# Shaping a minibinder against inosine/xanthosine triphosphatase

The target is inosine/xanthosine triphosphatase: MIIIGVGTKNPAKIEAVNQLIQNQSMDAIIRSFDVPSGISAMPMSDSETRQGAINRAKAVLQQDSEVTFGVGMEGGVSDIDGDMYLCNWAAAADRHGQLISAGGARILLPEVLAEGIRAGHELGDLADEYAQQKNVRTHGGTIGILTEGRITRTEMFLHILKLIEGMYAHRKTENS

The starting minibinder: MKKFKKIVVVIDEENESMSVEAYDKDGEYDPAYSIDMGDSDFDGPLSLEEQLKYVDLHLKYLEELNKLQ

In silico complex, binder last:
Amino acid sequence: MIIIGVGTKNPAKIEAVNQLIQNQSMDAIIRSFDVPSGISAMPMSDSETRQGAINRAKAVLQQDSEVTFGVGMEGGVSDIDGDMYLCNWAAAADRHGQLISAGGARILLPEVLAEGIRAGHELGDLADEYAQQKNVRTHGGTIGILTEGRITRTEMFLHILKLIEGMYAHRKTENS
Amino acid sequence: MKKFKKIVVVIDEENESMSVEAYDKDGEYDPAYSIDMGDSDFDGPLSLEEQLKYVDLHLKYLEELNKLQ
Repeated sequence: MIIIGVGTKNPAKIEAVNQLIQNQSMDAIIRSFDVPSGISAMPMSDSETRQGAINRAKAVLQQDSEVTFGVGMEGGVSDIDGDMYLCNWAAAADRHGQLISAGGARILLPEVLAEGIRAGHELGDLADEYAQQKNVRTHGGTIGILTEGRITRTEMFLHILKLIEGMYAHRKTENS
Repeated sequence: MKKFKKIVVVIDEENESMSVEAYDKDGEYDPAYSIDMGDSDFDGPLSLEEQLKYVDLHLKYLEELNKLQ
């Protein structure tokens, strides 16, 4: 039985790891940790967002010697040709120095949200105001709001975790 | 023998947040199996409806861990 350490207390992200374990029938349990990302609270690029995920994964390994894999997940925004997109990253680190990261879906932000972020406001506060003004029921953060609940925050991160798990499994077959 | 002696759900009405506190077999607080819904990151806080959903999921998870003992 392996111990997966998750570098967040965010329940949607923790549930994504739980669903990965169940979907893959892994003999694993989860421990969650409040660890620093080492980046801005509002990451403004894929590079910064990815680094936050990596930082959390590594920090978990330092906090608990029984953890087999440290996992970090981070959300942010990135600019693509003047349009602002929601971006998401995850990373997994093991005790043998292996590190795998992957990025998730990109979702175009409404210009009113992008303008608020450029003005220095955080996406969470902007998204809450946006949902109220549009009479959108809360659907688990920005991705749920903008997709009318068709994709949850958990499902978004689960997809990235599946990429990482598959990449890790592929590397093992190359080394055998 | 159960892994958790006590599991506590806390509802903080002033901050509109919930947490699940796990206590090990010796009655000590175990932060690695506890969650705090008021501790949001980048994508903002959860609604109370969403928080109740995650409380239910987490309680089911902790009950599964108790069955492994």

All structures and binding outcomes here are computed predictions, not assay measurements.

## The binding loop and the neighbouring helix

Step 1. In the binder's loop, D39 only grazes target K9 and N10. Would D to H at position 39 hurt the predicted grip?

Result: Yes, predicted binding is far weaker, and the starting design remains the current lead. The variant has no reliable placement on the target, so contacts cannot explain the loss. One possibility is that the bulkier ring fits poorly here.

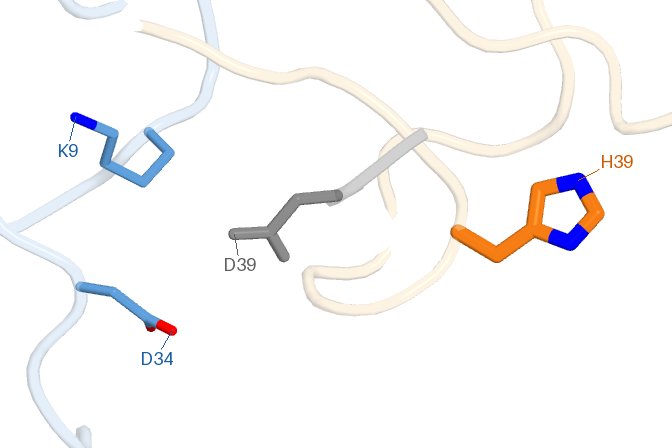
D to H at position 39, overlaid on the earlier design's pose, with the old side chain gray, the new one orange, and target K9 and D34 blue. Here and below, any dashes link polar atoms that lie close in one sampled model; the text counts only contacts that most of the models share.

Step 2. On the binder's helix, H58 has no lasting contact with the target. Does H to Y at position 58 strengthen modelled binding?

Result: Yes, modelled binding strengthens, and this variant becomes the current lead. Y58 rests against target I14, while binder D39 settles against target K9. The longer aromatic side chain probably reaches a hydrophobic surface that histidine leaves uncovered.

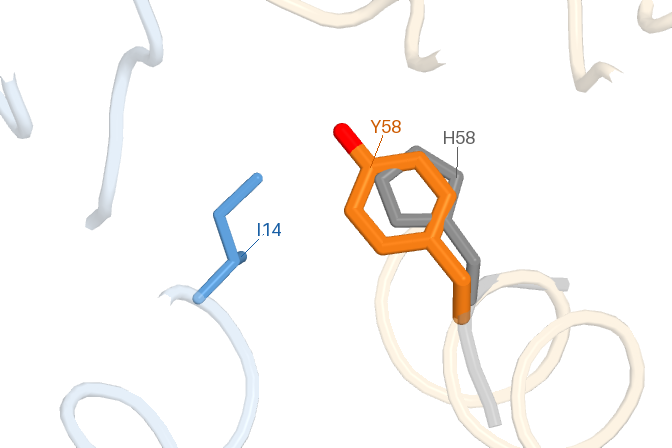
H to Y at position 58, with target I14.

Step 3. Binder A32, in the loop, lies against target R31, and its backbone hydrogen-bonds to target S32. Does A to D at position 32 raise predicted binding?

Result: It doesn't; predicted binding falls far below that of the current lead, so alanine stays. The aspartate touches target R31 and F33 and keeps the backbone pairing with S32, but loses the other hydrogen bond to that residue. It also sits near target D64, and repulsion between the negative charges is a likely cause.

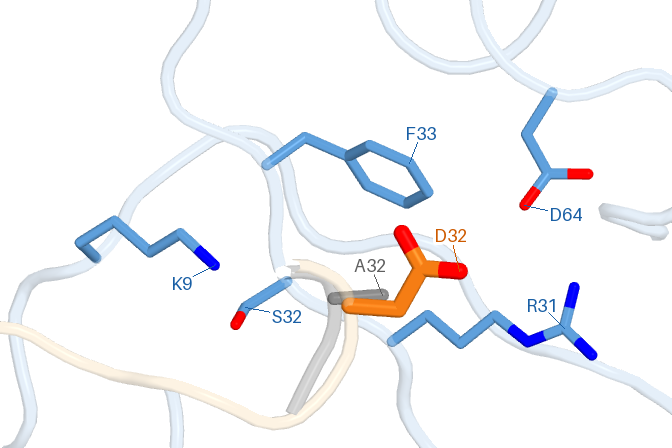
A to D at position 32, with target R31, S32, F33 and D64.

Step 4. V55, on the binder's helix, makes no persistent target contact. Could V to L at position 55 cost some predicted grip?

Result: No, the predicted grip tightens, and the current lead now carries both L55 and Y58. Leucine makes no persistent target contact either, so the contacts do not explain the gain. It generally suits helices better than valine and may steady this one.

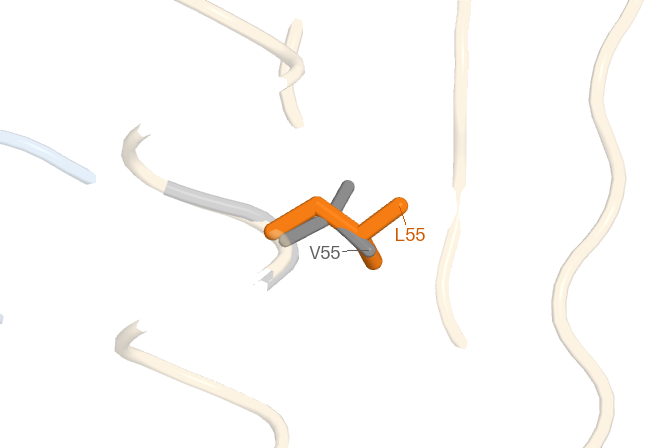
V to L at position 55, with no target residue near enough to draw.

## The aromatic contacts of helix and loop

Step 5. Y54, on the binder's helix, lies across target P11, A12 and E15 and hydrogen-bonds to target T154. How does computed binding shift, if at all, with Y to G at position 54?

Result: Computed binding shifts sharply downward, and the current lead keeps Y54. No dependable bound arrangement emerges. Glycine removes both ring and hydroxyl, which probably strips away an anchor, and its flexibility may also loosen the helix.

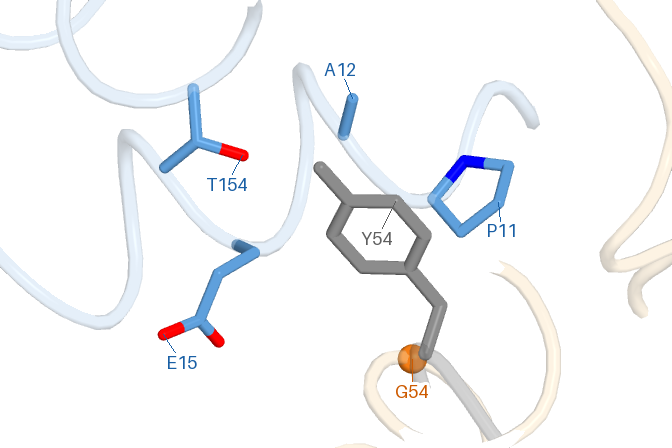
Y to G at position 54, with target P11, A12, E15 and T154.

Step 6. The same binder tyrosine links target P11, A12 and E15 with T154. Would Y to Q at position 54 hurt the modelled grip?

Result: Yes, modelled binding weakens, and the current lead stands. Of those partners, glutamine keeps only P11, although binder D39 gains contact with target N10. A flexible polar side chain seems a poor replacement for a broad ring with a hydroxyl at its tip.

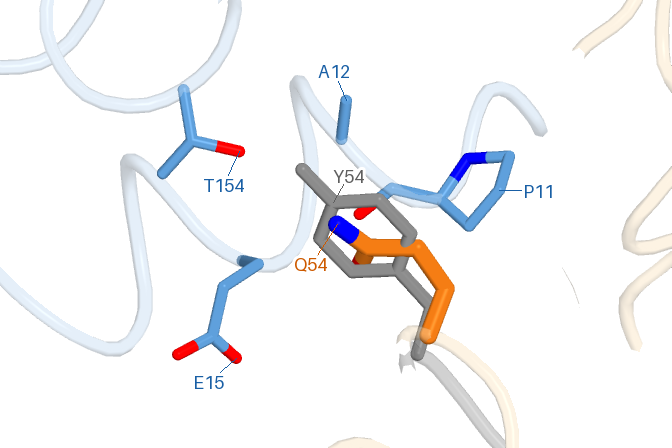
Y to Q at position 54, with target P11, A12, E15 and T154.

Step 7. In the loop, binder F42 nestles among target M42, G75, G76, L86 and L123. Does F to L at position 42 strengthen predicted binding?

Result: No, predicted binding stays about the same, and the current lead keeps F42. Leucine reaches all of those target residues except L86. This largely nonpolar pocket apparently accepts a hydrophobic side chain without a ring.

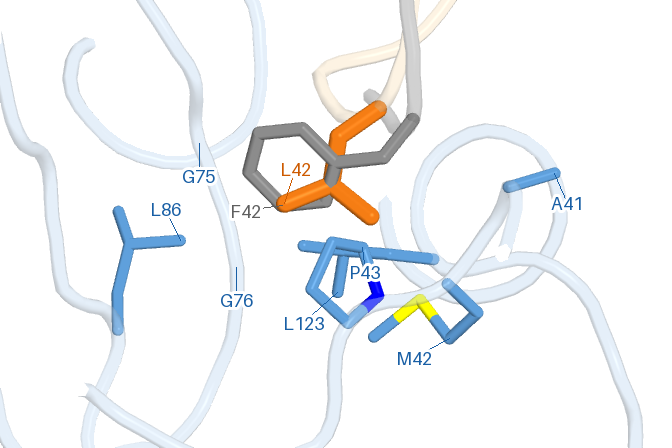
F to L at position 42, with target M42, G75, G76, L86 and L123.

Step 8. Back on the helix, binder Y54 covers target P11, A12 and E15 and bonds to T154. Does Y to N at position 54 raise computed binding?

Result: It doesn't; computed binding drops steeply, leaving the current lead in place. Asparagine touches only target P11. Binder M37 loses target P11, and binder Y58 loses target I14. Binder Y33 trades its hydrogen bond to target R31 for contact and a hydrogen bond with I30, while binder I35 meets target K9. Asparagine is shorter than glutamine and, like glycine, less suited to a helix, which may explain why those two fare worse than glutamine.

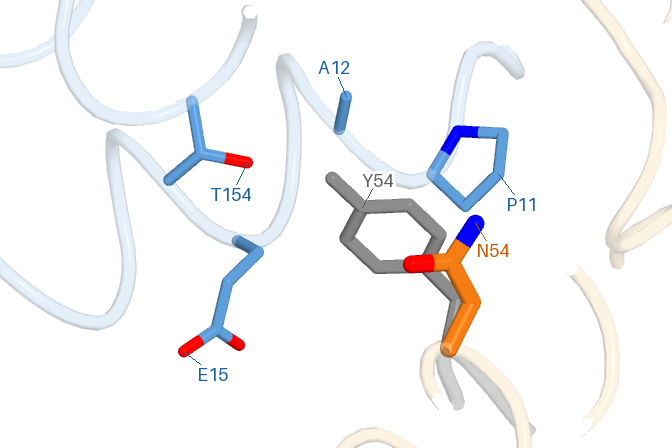
Y to N at position 54, with target P11, A12, E15 and T154.

Step 9. Binder F42 occupies the pocket lined by target M42, G75, G76, L86 and L123. Could F to M at position 42 cost some predicted grip?

Result: No, the predicted grip is much as before, and the current lead is unchanged. The binder's methionine loses target L86, keeps the other contacts, and pairs its backbone with that of target G124. Its flexible nonpolar chain probably fills the space adequately.

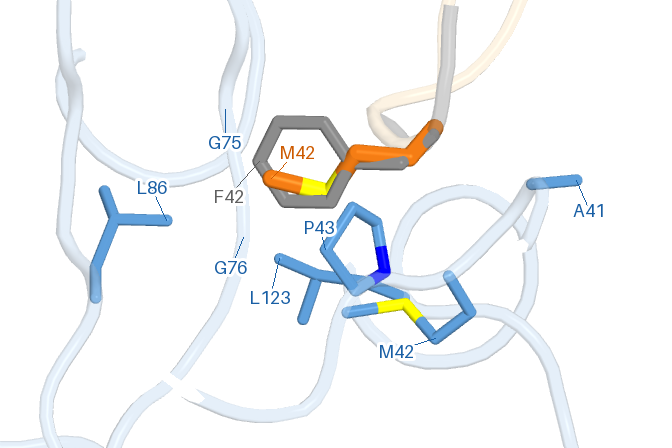
F to M at position 42, with target M42, G75, G76, L86 and L123.

## Along the loop and the helix's edge

Step 10. In the current lead, D39 leans on target K9 and hydrogen-bonds to the backbone of target N10. Which way, if any, does D to S at position 39 move modelled binding?

Result: Modelled binding hardly moves, so D39 stays. Serine retains the K9 contact without the hydrogen bond. Neither that bond nor the charge appears essential, suggesting that histidine's difficulty here lies in its size or shape.

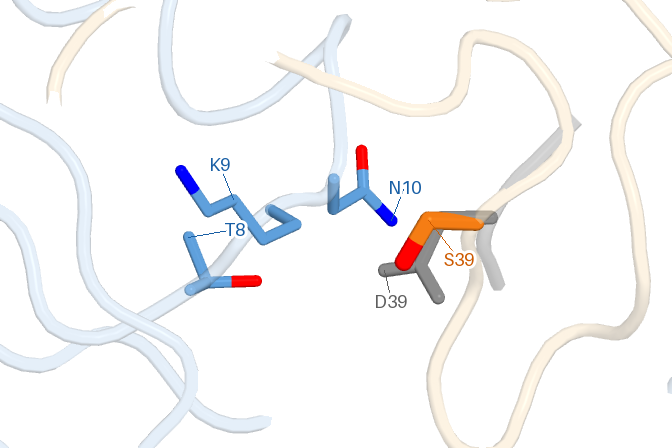
D to S at position 39, with target T8, K9 and N10.

Step 11. Binder I35, in the loop, sits against target I14. Would I to L at position 35 hurt the expected grip?

Result: No, binding is expected to hold steady, and the current lead keeps I35. Leucine meets target P11 instead. Binder M37 and Y58 lose target P11 and I14 respectively, while binder D39 gains target N10. These contacts seem able to rearrange at little cost, which cautions against crediting the benefit of Y58 wholly to its contact with I14.

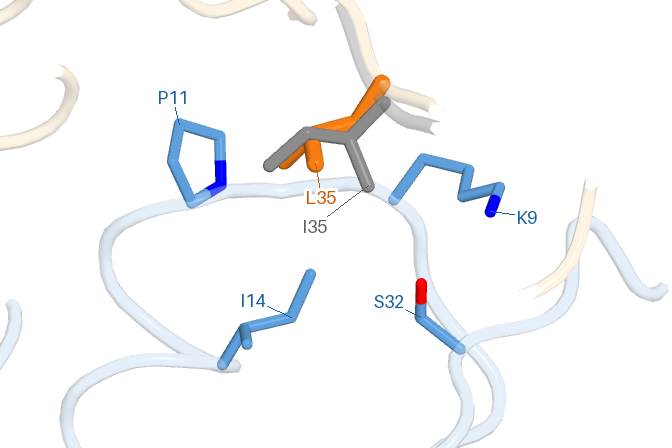
I to L at position 35, with target K9, P11, I14 and S32.

Step 12. On the helix, binder K53 just brushes target T152. Does K to R at position 53 strengthen computed binding?

Result: No, computed binding is about level with the current lead, which stays. Arginine finds no lasting target partner, although the backbone of binder G44 gains a hydrogen bond to target R153. The position is probably too peripheral for an exchange of positive side chains to matter.

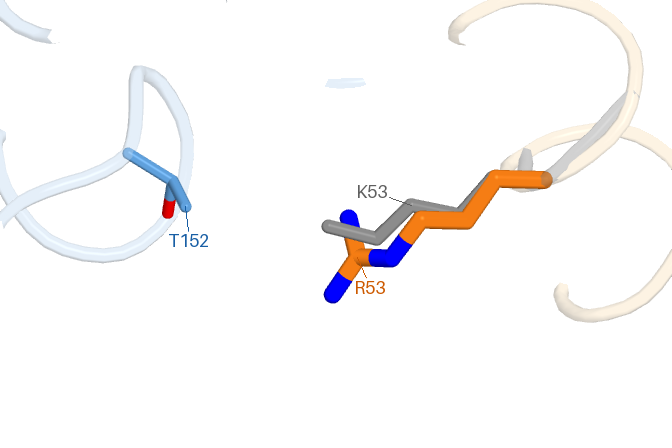
K to R at position 53, with target T152.

Step 13. Binder A32 touches target R31 and bonds through its backbone to target S32. Does A to G at position 32 raise predicted binding?

Result: It doesn't; predicted binding is essentially flat, and the current lead keeps alanine. Glycine preserves the bonds to S32 but loses the R31 contact, and binder Y33 loses its hydrogen bond to R31. Meanwhile, binder D30 forms a salt bridge with target R31, the backbone of binder S34 bonds to target S32, and binder D39 touches target N10. Backbone bonding seems to matter more here than the methyl group.

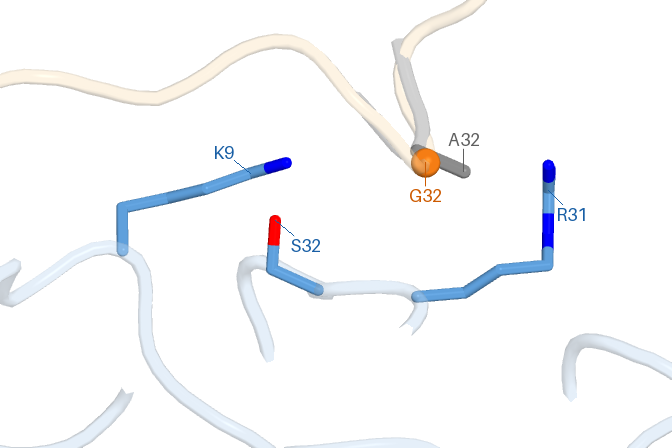
A to G at position 32, with target K9, R31 and S32.

## The pocket and its polar rim

Step 14. The ring of binder F42 contacts target M42, G75, G76, L86 and L123. Could F to V at position 42 loosen the modelled grip?

Result: No, the modelled grip stays roughly as it is, and so does the current lead. Valine retains target M42 and G75 and adds a backbone pairing with target G124. Binder D39 touches target N10 and binder D41 hydrogen-bonds to it, while binder Y61 no longer rests against target I30. The new bonds may offset the emptier pocket.

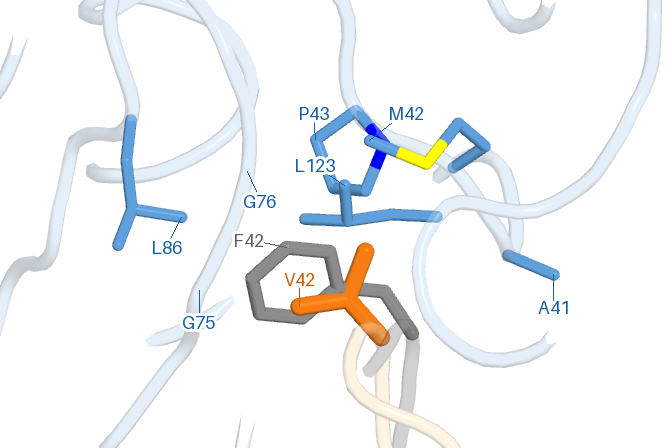
F to V at position 42, with target M42, G75, G76, L86 and L123.

Step 15. In the loop, binder D43 lies against target L123, G141 and T142, hydrogen-bonds to T142, and forms a salt bridge with target R153. How does predicted binding respond to D to N at position 43?

Result: Predicted binding shows no real shift, and the current lead keeps D43. Asparagine gives up the close packing and the salt bridge, but still bonds to the side chain and backbone of T142 and adds the backbone of target I143. Target R153 now forms a salt bridge with binder D41 and a hydrogen bond with the backbone of binder G44, which plausibly compensates.

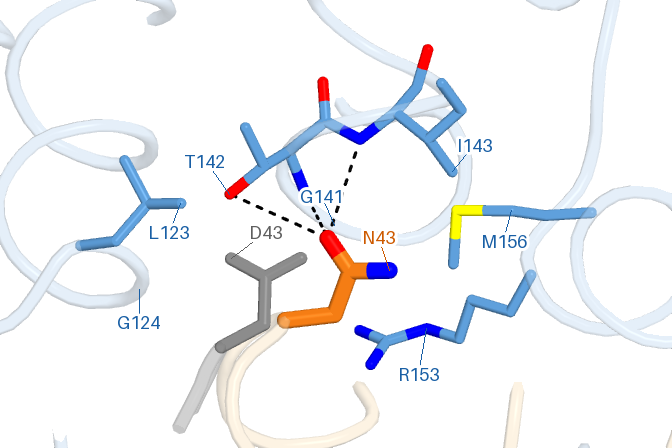
D to N at position 43, with target L123, G141, T142, I143 and R153.

Step 16. Binder K53 has only a glancing contact with target T152. Would K to Q at position 53 hurt the computed grip?

Result: No, computed binding holds about steady, and the current lead stands. Glutamine makes no sustained target contact. Since lysine, arginine and glutamine fare alike, positive charge here probably contributes little.

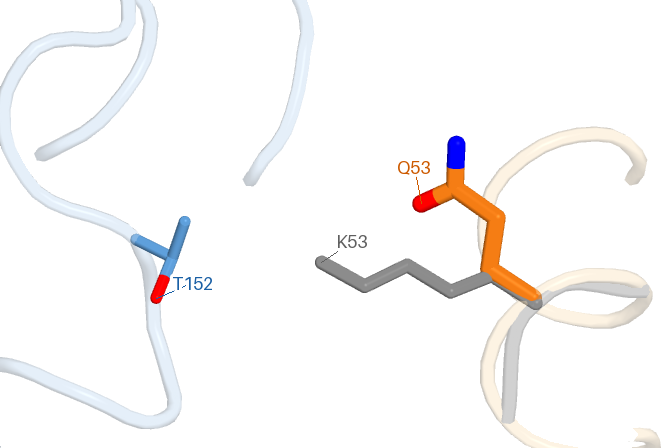
K to Q at position 53, with target T152.

## The whole interface

The best design carries H to Y at position 58 and V to L at position 55, and is predicted to bind far better than the start, with a confidently modelled interface.

Its sequence: MKKFKKIVVVIDEENESMSVEAYDKDGEYDPAYSIDMGDSDFDGPLSLEEQLKYLDLYLKYLEELNKLQ

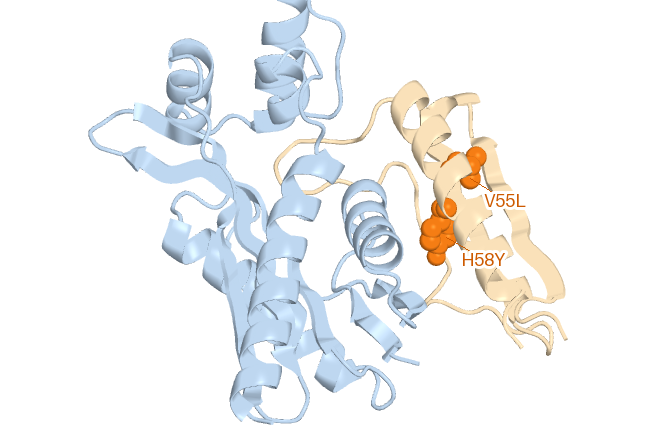
The final complex, with the target pale blue, the binder pale orange, and the changed side chains L55 and Y58 as orange spheres.

What, then, does this target want from a binder? On the binder's helix, the predictions favor tyrosine at position 54, covering target P11, A12 and E15 and bonding to T154. They also favor tyrosine at 58, within reach of target I14, and leucine at 55, whose benefit appears indirect. Binder E50, L57, Y61 and L65 extend this face, though their preferences are untested.

In the loop, the predictions favor alanine or glycine at 32, with the backbone paired to target S32. Position 42 fills a largely nonpolar pocket, where phenylalanine, leucine, methionine and valine serve about equally. Position 43 takes aspartate or asparagine to bond with target T142, with an acidic binder residue available for target R153 in either case. Leucine at 35, serine at 39, and arginine or glutamine at helix position 53 are each tolerated without gain.

The choices to avoid, according to the predictions, are histidine at binder position 39, a negative charge at 32 near target D64, and glycine or a polar amide in place of the tyrosine at 54.